How do you grip a protein surface where small, flat residues and aromatic rings sit among charged arginines? A binder has to cover the nonpolar patches without leaving polar groups short of partners. Here that surface belongs to a predicted methylated DNA-protein cysteine methyltransferase from Gammaproteobacteria, and the binder is an 82-residue miniprotein. All structures and binding effects below are computed rather than measured, and may be mistaken.

The target: MLGREHLPGREHLPGRERLSSREMAERIWQVLSAIPQGQVTTYGDVARMAGLPGYARLVGSTLARLPEDTKLPWFRVINSQGKITFPKDSPQFRRQMALLRADGVTVVDGKIAKTFRWMP

The starting binder: QKRKRKKYKDAFEFYEFFKNIEEDDDEGDGDGYEEEEVVLEYLAFAREFFKENGYSDEDFREYVIFFIRFLKKEKLLKKKKQ

Computed backbone of the complex, before any changes:
């Protein structure tokens, strides 16, 4: 991975304080690192907790930029329907499912029960 | 060429992922984003993805042409299946 840690992009909070792409990513990283083992949350909830309500896709792209050897628990983030967002026939789906199962999360047909939802 | 499709596979898989994040949430967005806004958001991500993986600006520009052709082809095929 030859990526930069700085996330280029637009500031997404007009009308208040303008945040750089790095500041937004750092907020998202902090929320991500706080998700407890054995629990999951959604892209939208990560965005809300990071002070970026309505930016679920920004969360998704921020997680996709993480290095392959990251220690941040990107796999604990799912969509609002309680499902792994990648297509079921994709390598990314299988990888996230395996990581969730190793983390103690039950995954059935790509779906995770609400009992695993992190409710901070 | 065939090599170009394999070269672009990772970027295109992220489009499928990116597209589905808020479309799966609920109907609270109603009309949601216009399709063009979602595409523009994705292309900004894809540009940075290409830079981070060592692809040239020319490679990205070729990907954009391929990607737009794909979207147009999908819309045309949907109309023909009516």
């Amino acid at each position: 991975m030859l990526g930069r840690e700085h996330l280029p992009g637009r500031e997404h909070l007009p009308g208040r304080e303008r945040l750089s792409s790095r500041e937004m990513a750092e907020r998202i990283w902090q929320v991500l690192s706080a998700i407890p083992q054995g629990q999951v949350t959604t892209y939208g909830d990560v965005a809300r907790m990071a002070g970026l309500p309505g930016y679920a896709r920004l969360v998704g792209s921020t997680l996709a930029r993480l290095p392959e050897d990251t220690k941040l628990p990107w796999f604990r983030v799912i969509n609002s329907q309680g499902k792994i967002t990648f297509p079921k026939d994709s390598p990314q789906f299988r990888r996230q499912m395996a990581l969730l199962r190793a983390d103690g999360v039950t995954v059935v047909d790509g779906k995770i029960a609400k009992t695993f939802r992190w409710m901070p | 060429q065939k090599r170009k499709r394999k070269k672009y596979k990772d970027a295109f898989e992220f489009y499928e992922f990116f597209k589905n994040i808020e479309e799966d949430d609920d109907e609270g967005d109603g009309d949601g984003y216009e399709e063009e806004e979602v595409v523009l958001e994705y292309l900004a991500f894809a540009r940075e993805f290409f830079k981070e993986n060592g692809y040239s600006d020319e490679d990205f520009r070729e990907y954009v042409i391929f990607f737009i052709r794909f979207l147009k082809k999908e819309k045309l095929l949907k109309k023909k299946k009516q």

Each variant is compared with the baseline, the best design so far. Substitutions are always in the binder, and target residues are identified as such.

Are Y8F and E13Y an upgrade? Both lie in the binder's first helix, where Y8 has no lasting contact and E13 hydrogen-bonds to target Q92. Yes, a large predicted upgrade, and they become the baseline. The binder shifts, and Y13 lies against the target's loop residues P87, D89 and S90 and neighbouring P91, hydrogen-bonding to the D89 backbone. F8 still has no steady partner. Aromatic rings stack well on prolines, which makes Y13 the likelier contributor, though neither substitution is tested alone.

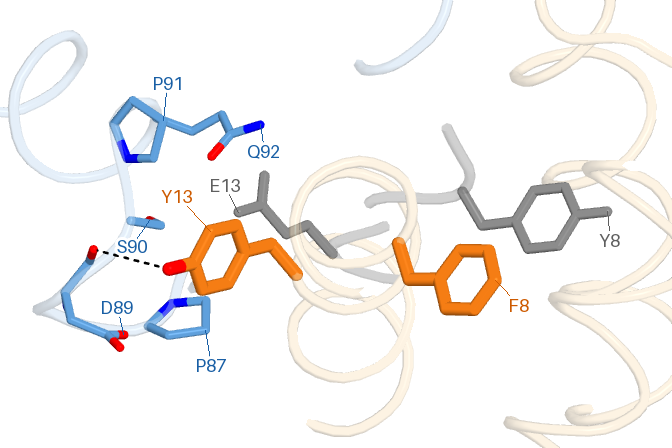
E13Y and Y8F with target P87, D89, S90, P91 and Q92, showing old side chains in gray, new ones in orange and target residues in blue. In every panel, a dashed line is a polar contact in that particular model; a bond that most other predictions lack is treated as absent in the text.

In the same helix, F18 rests on target S61, and its backbone hydrogen-bonds to target R57. Is binding gained or reduced with F18L? Reduced, the prediction says. Leucine still reaches S61, but the pose moves and the hydrogen bond disappears. A flat ring may seat better on this target helix than a branched side chain.

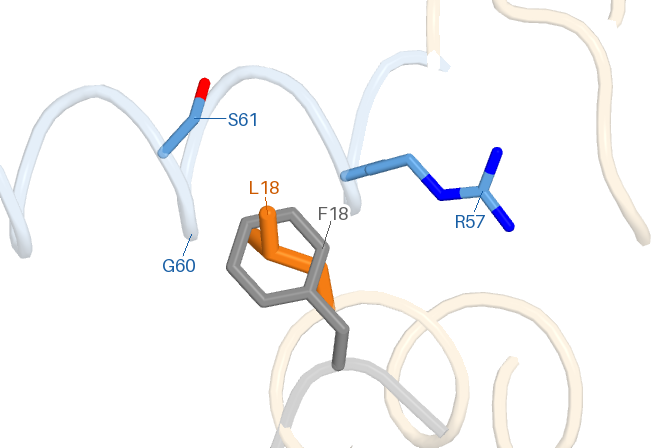
F18L with target R57, G60 and S61.

Further along, E23 touches target G54 and A56, hydrogen-bonding to the A56 backbone. Does E23L make the binder bind better? No, predicted binding stays about the same. Leucine only grazes those residues and target R57, so the glutamate's contacts appear dispensable.

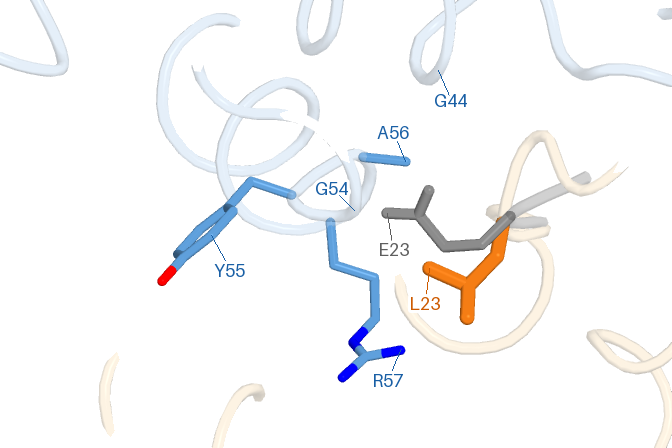
E23L with target G54, A56 and R57.

E48, in the second helix, just brushes target R65. Does E48A favour or disfavour binding? It is predicted to do neither. Alanine is equally distant, and in this pose there is probably little to lose.

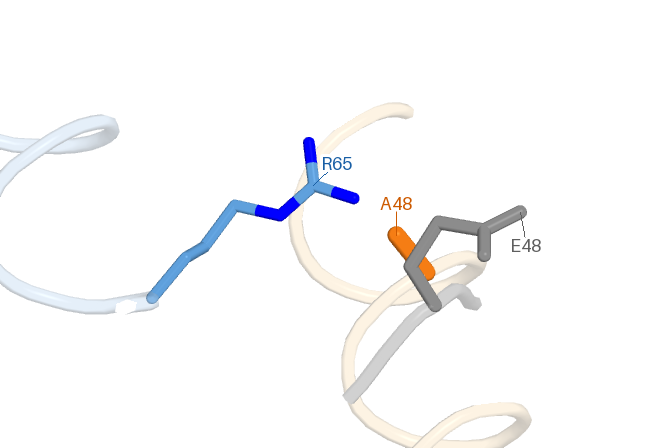
E48A with target R65.

Do D10S, E16A, I21A and E48W give the target a stronger partner? D10 and E48 are peripheral, E16 leans on target P87, and I21 nestles against target Y43, A56, R57 and G60. No, the model expects a weaker one. A21 keeps only Y43, A16 still meets P87, and S10 and W48 offer little contact. Lost nonpolar packing at 21 is a plausible cause, but the substitutions cannot be separated.

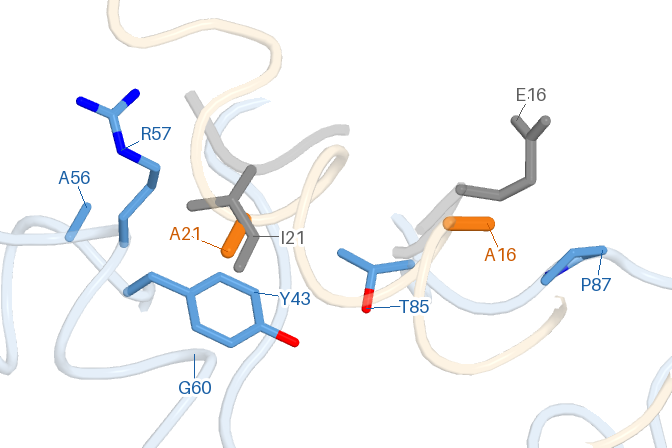
I21A and E16A with target Y43, A56, R57, G60 and P87.

Are Y13H, D25Y, F45E and E48Y an upgrade? Y13 covers the target's P87 loop, D25 pairs with target R48, F45 rests on target A64 and R65, and E48 skims R65. No, a predicted downgrade. In a shifted pose, H13 covers less of the loop and Y25 loses the salt bridge. E45 pairs with R65 and Y48 lies against it, but F45's contact with A64 is gone. Any of these changes could contribute.

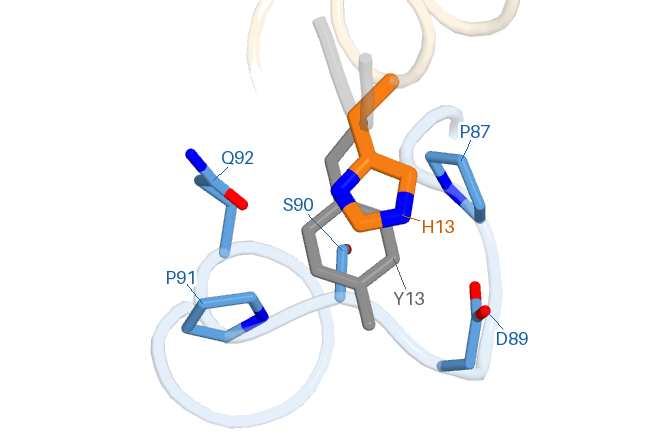
Y13H with target P87, D89, S90, P91 and Q92.

F12 makes no regular contact, while E16 touches target P87. Is binding gained or reduced with F12L and E16D? Neither; it is essentially unchanged in the model. L12 stays clear of the target, and the shorter aspartate still reaches the proline.

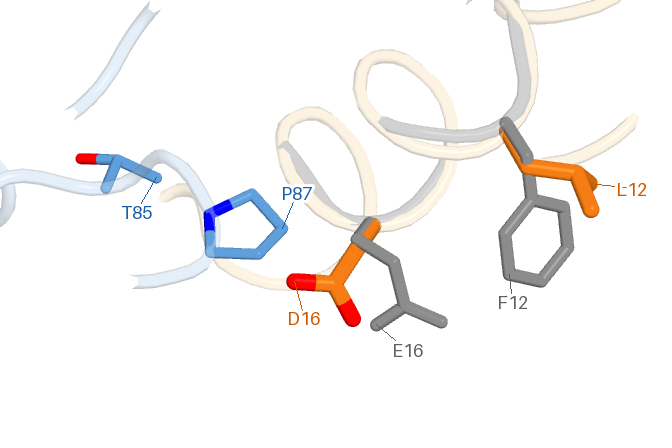
E16D and F12L with target T85 and P87.

In the baseline's first helix, E22 hydrogen-bonds to target loop residues S80 and Q81. Does E22A make the binder bind better? Yes, predicted binding rises sharply, and this is the new baseline. The binder settles differently, with A22 against target R57. N20 gains a hydrogen bond to the target's T85 backbone, while E37 and E48 form salt bridges with target R57 and R65, respectively. The long glutamate may have held the helix in a less favourable position, despite its hydrogen bonds.

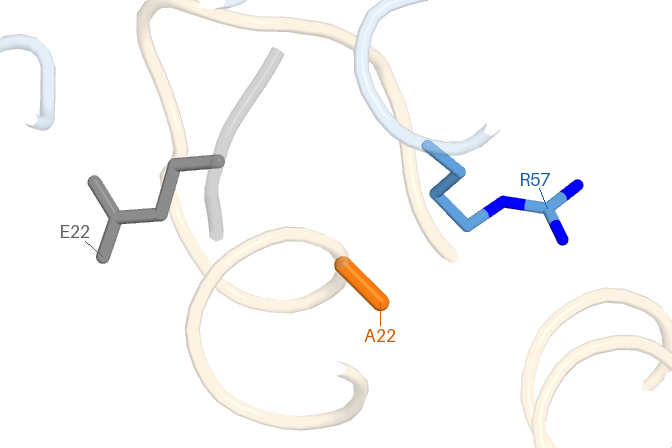
E22A with target R57, with the old binder laid onto the new pose.

Do F14Y, F18L, E41T and K51Y favour or disfavour binding? F14 sits against target A64, F86 and Q92, F18 meets target S61, E41 pairs with target R57, and K51 has no steady partner. They strongly disfavour it in the prediction. Y14 adds a hydrogen bond to Q92, but T41 cannot keep the salt bridge, and the links made by N20 and E48 vanish too. F18L, already unfavourable alone, probably shares the blame.

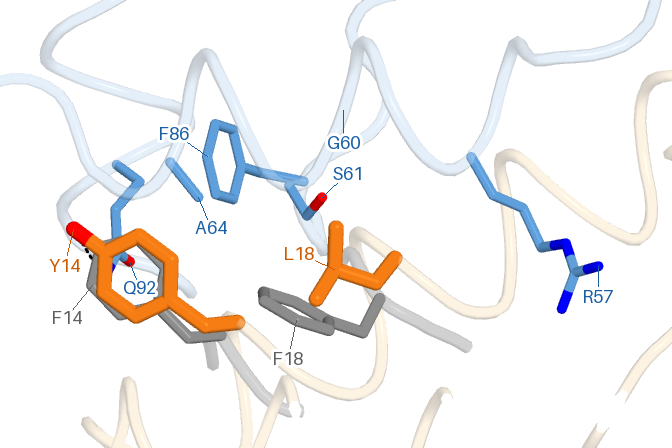
F14Y and F18L with target R57, G60, S61, A64, F86 and Q92.

E37, in the second helix, forms a salt bridge with target R57. Does E37D give the target a stronger partner? No, an equivalent one by prediction. Aspartate hardly reaches the arginine, perhaps a small loss because the binder's E41 also pairs with it.

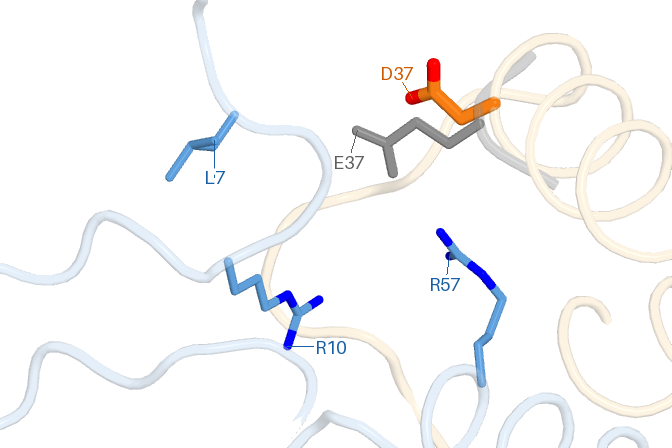
E37D with target L7, R10 and R57.

E27, in a binder loop, has only glancing contact with target G44 and G54. Is E27D an upgrade? No, it is a predicted sideways move. D27 touches G44 and hydrogen-bonds to its backbone, but a bond from a flexible loop may barely repay the cost of displacing water.

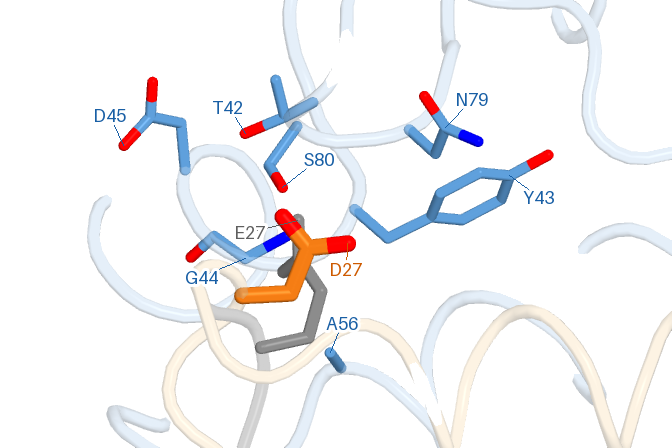
E27D with target Y43, G44, D45 and A56.

Is binding gained or reduced with R5E, Y13N, I21V and E37V? R5 is off the interface, Y13 covers the target's P87 loop, I21 meets target Y43, A56 and R57, and E37 pairs with R57. Neither; computed binding holds level. N13 retains just P87 and S90, V21 just Y43, and V37 loses the salt bridge. The contacts don't explain why this costs so little.

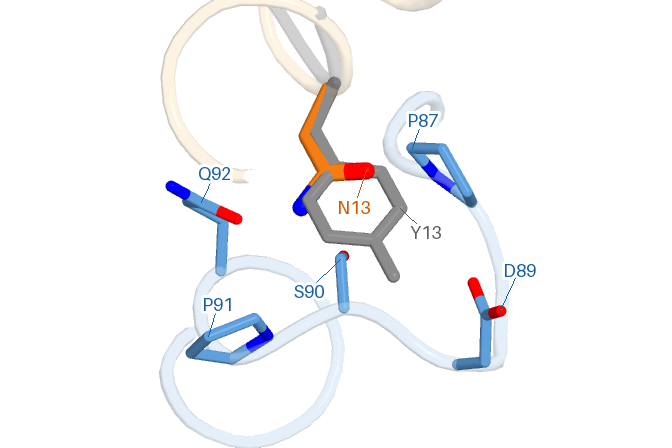
Y13N with target P87, D89, S90, P91 and Q92.

E48 now has a salt bridge to target R65, while K51 remains unengaged. Do E48A and K51M make the binder bind better? No, it is predicted to bind worse. Alanine gives up the bridge, and M51 finds no partner. E48A was neutral before that bridge existed, so its effect likely depends on the pose, although K51M could also contribute.

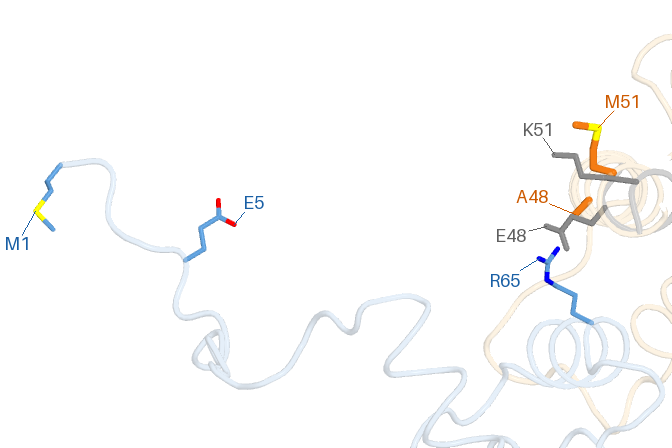
E48A and K51M with target M1, E5 and R65.

Do F18L, N20L, A22K and K51D favour or disfavour binding? F18 touches target S61, N20 bonds to the target's T85 backbone, A22 abuts target R57, and K51 is free. They heavily disfavour predicted binding. No reliable pose emerges, so there are no new contacts to read. Lysine beside an arginine could be repelled, and leucine at 20 lacks a hydrogen-bonding side chain, but these are guesses.

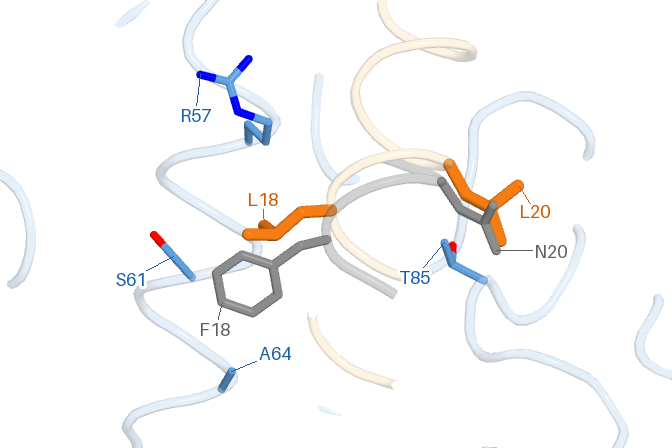
F18L and N20L with target R57, S61, A64 and T85.

Y13 lies along the target's P87 loop, and I21 against target Y43, A56 and R57. Do Y13N and I21V by themselves give the target a stronger partner? No, the model finds an equivalent one. Both contact patches shrink again, while binder K9 picks up a salt bridge with target D89 that may compensate. On this baseline, neither larger side chain looks essential.

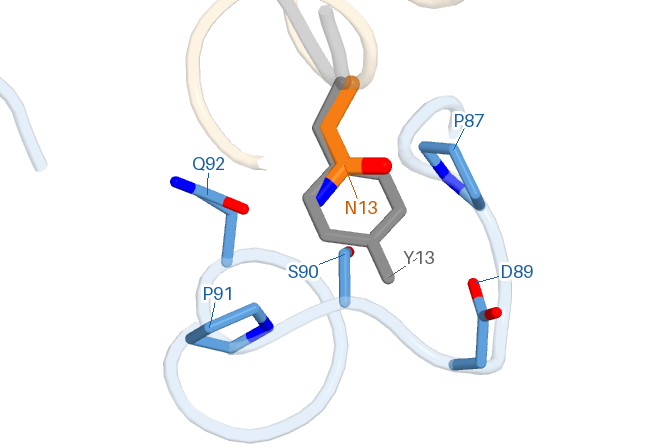
Y13N with target P87, D89, S90, P91 and Q92.

Are R5M, D10E, F17Y and D25Q an upgrade? R5 and D25 currently lack steady contacts, D10 grazes target P91 and Q92, and F17 nestles among target Y43, G60, T85 and F86. Yes, a predicted upgrade, and all are kept. Y17 preserves that packing and hydrogen-bonds to the G60 backbone, Q25 reaches target A56, and I21 gains target T85. M5 and E10 remain peripheral. The new hydroxyl is an appealing explanation, though it is never tested alone.

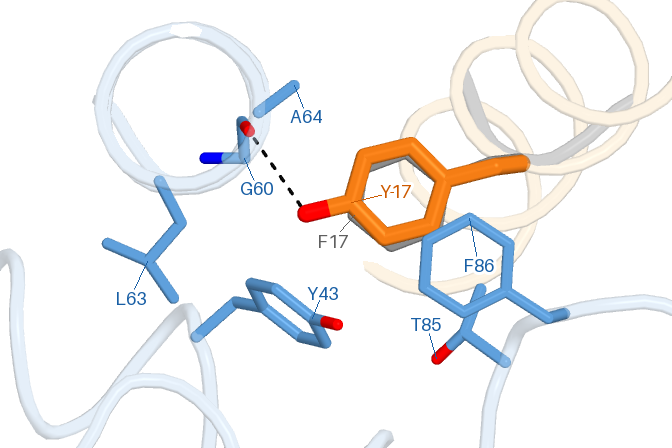
F17Y with target Y43, G60, L63, A64, T85 and F86.

That variant is the best overall, predicted to bind far better than the start, with a confidently modelled interface. It carries R5M, Y8F, D10E, E13Y, F17Y, E22A and D25Q.

The final binder: QKRKMKKFKEAFYFYEYFKNIAEDQDEGDGDGYEEEEVVLEYLAFAREFFKENGYSDEDFREYVIFFIRFLKKEKLLKKKKQ

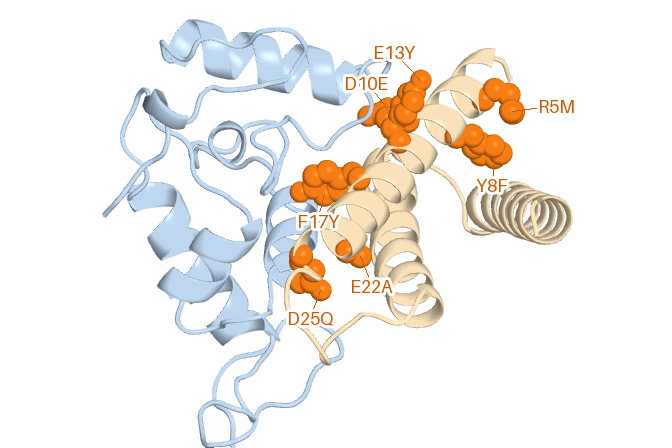
The final complex, with the target pale blue, the binder pale orange and side chains that differ from the start as orange spheres.

So what does this target want? The predictions favour an aromatic face on the binder's first helix: F14 against target A64 and F86, Y17 between target Y43 and F86 with a bond to the G60 backbone, and F18 on target S61. F45 extends that face from the second helix. Binder position 21 supplies nonpolar contact with target Y43, and Y13 covers the target's P87 loop, although valine and asparagine at those respective positions are tolerated together.

Around this core, the predictions favour a small side chain at binder position 22, with N20 bonding to target T85 and glutamates at 41 and 48 facing target R57 and R65. Those polar partners are lost only in combined variants, so their individual worth is uncertain, while the salt bridge from binder E37 appears optional. The clearest things to avoid are leucine at 18 and glutamate at 22, and an added hydrogen bond does not by itself promise better predicted binding.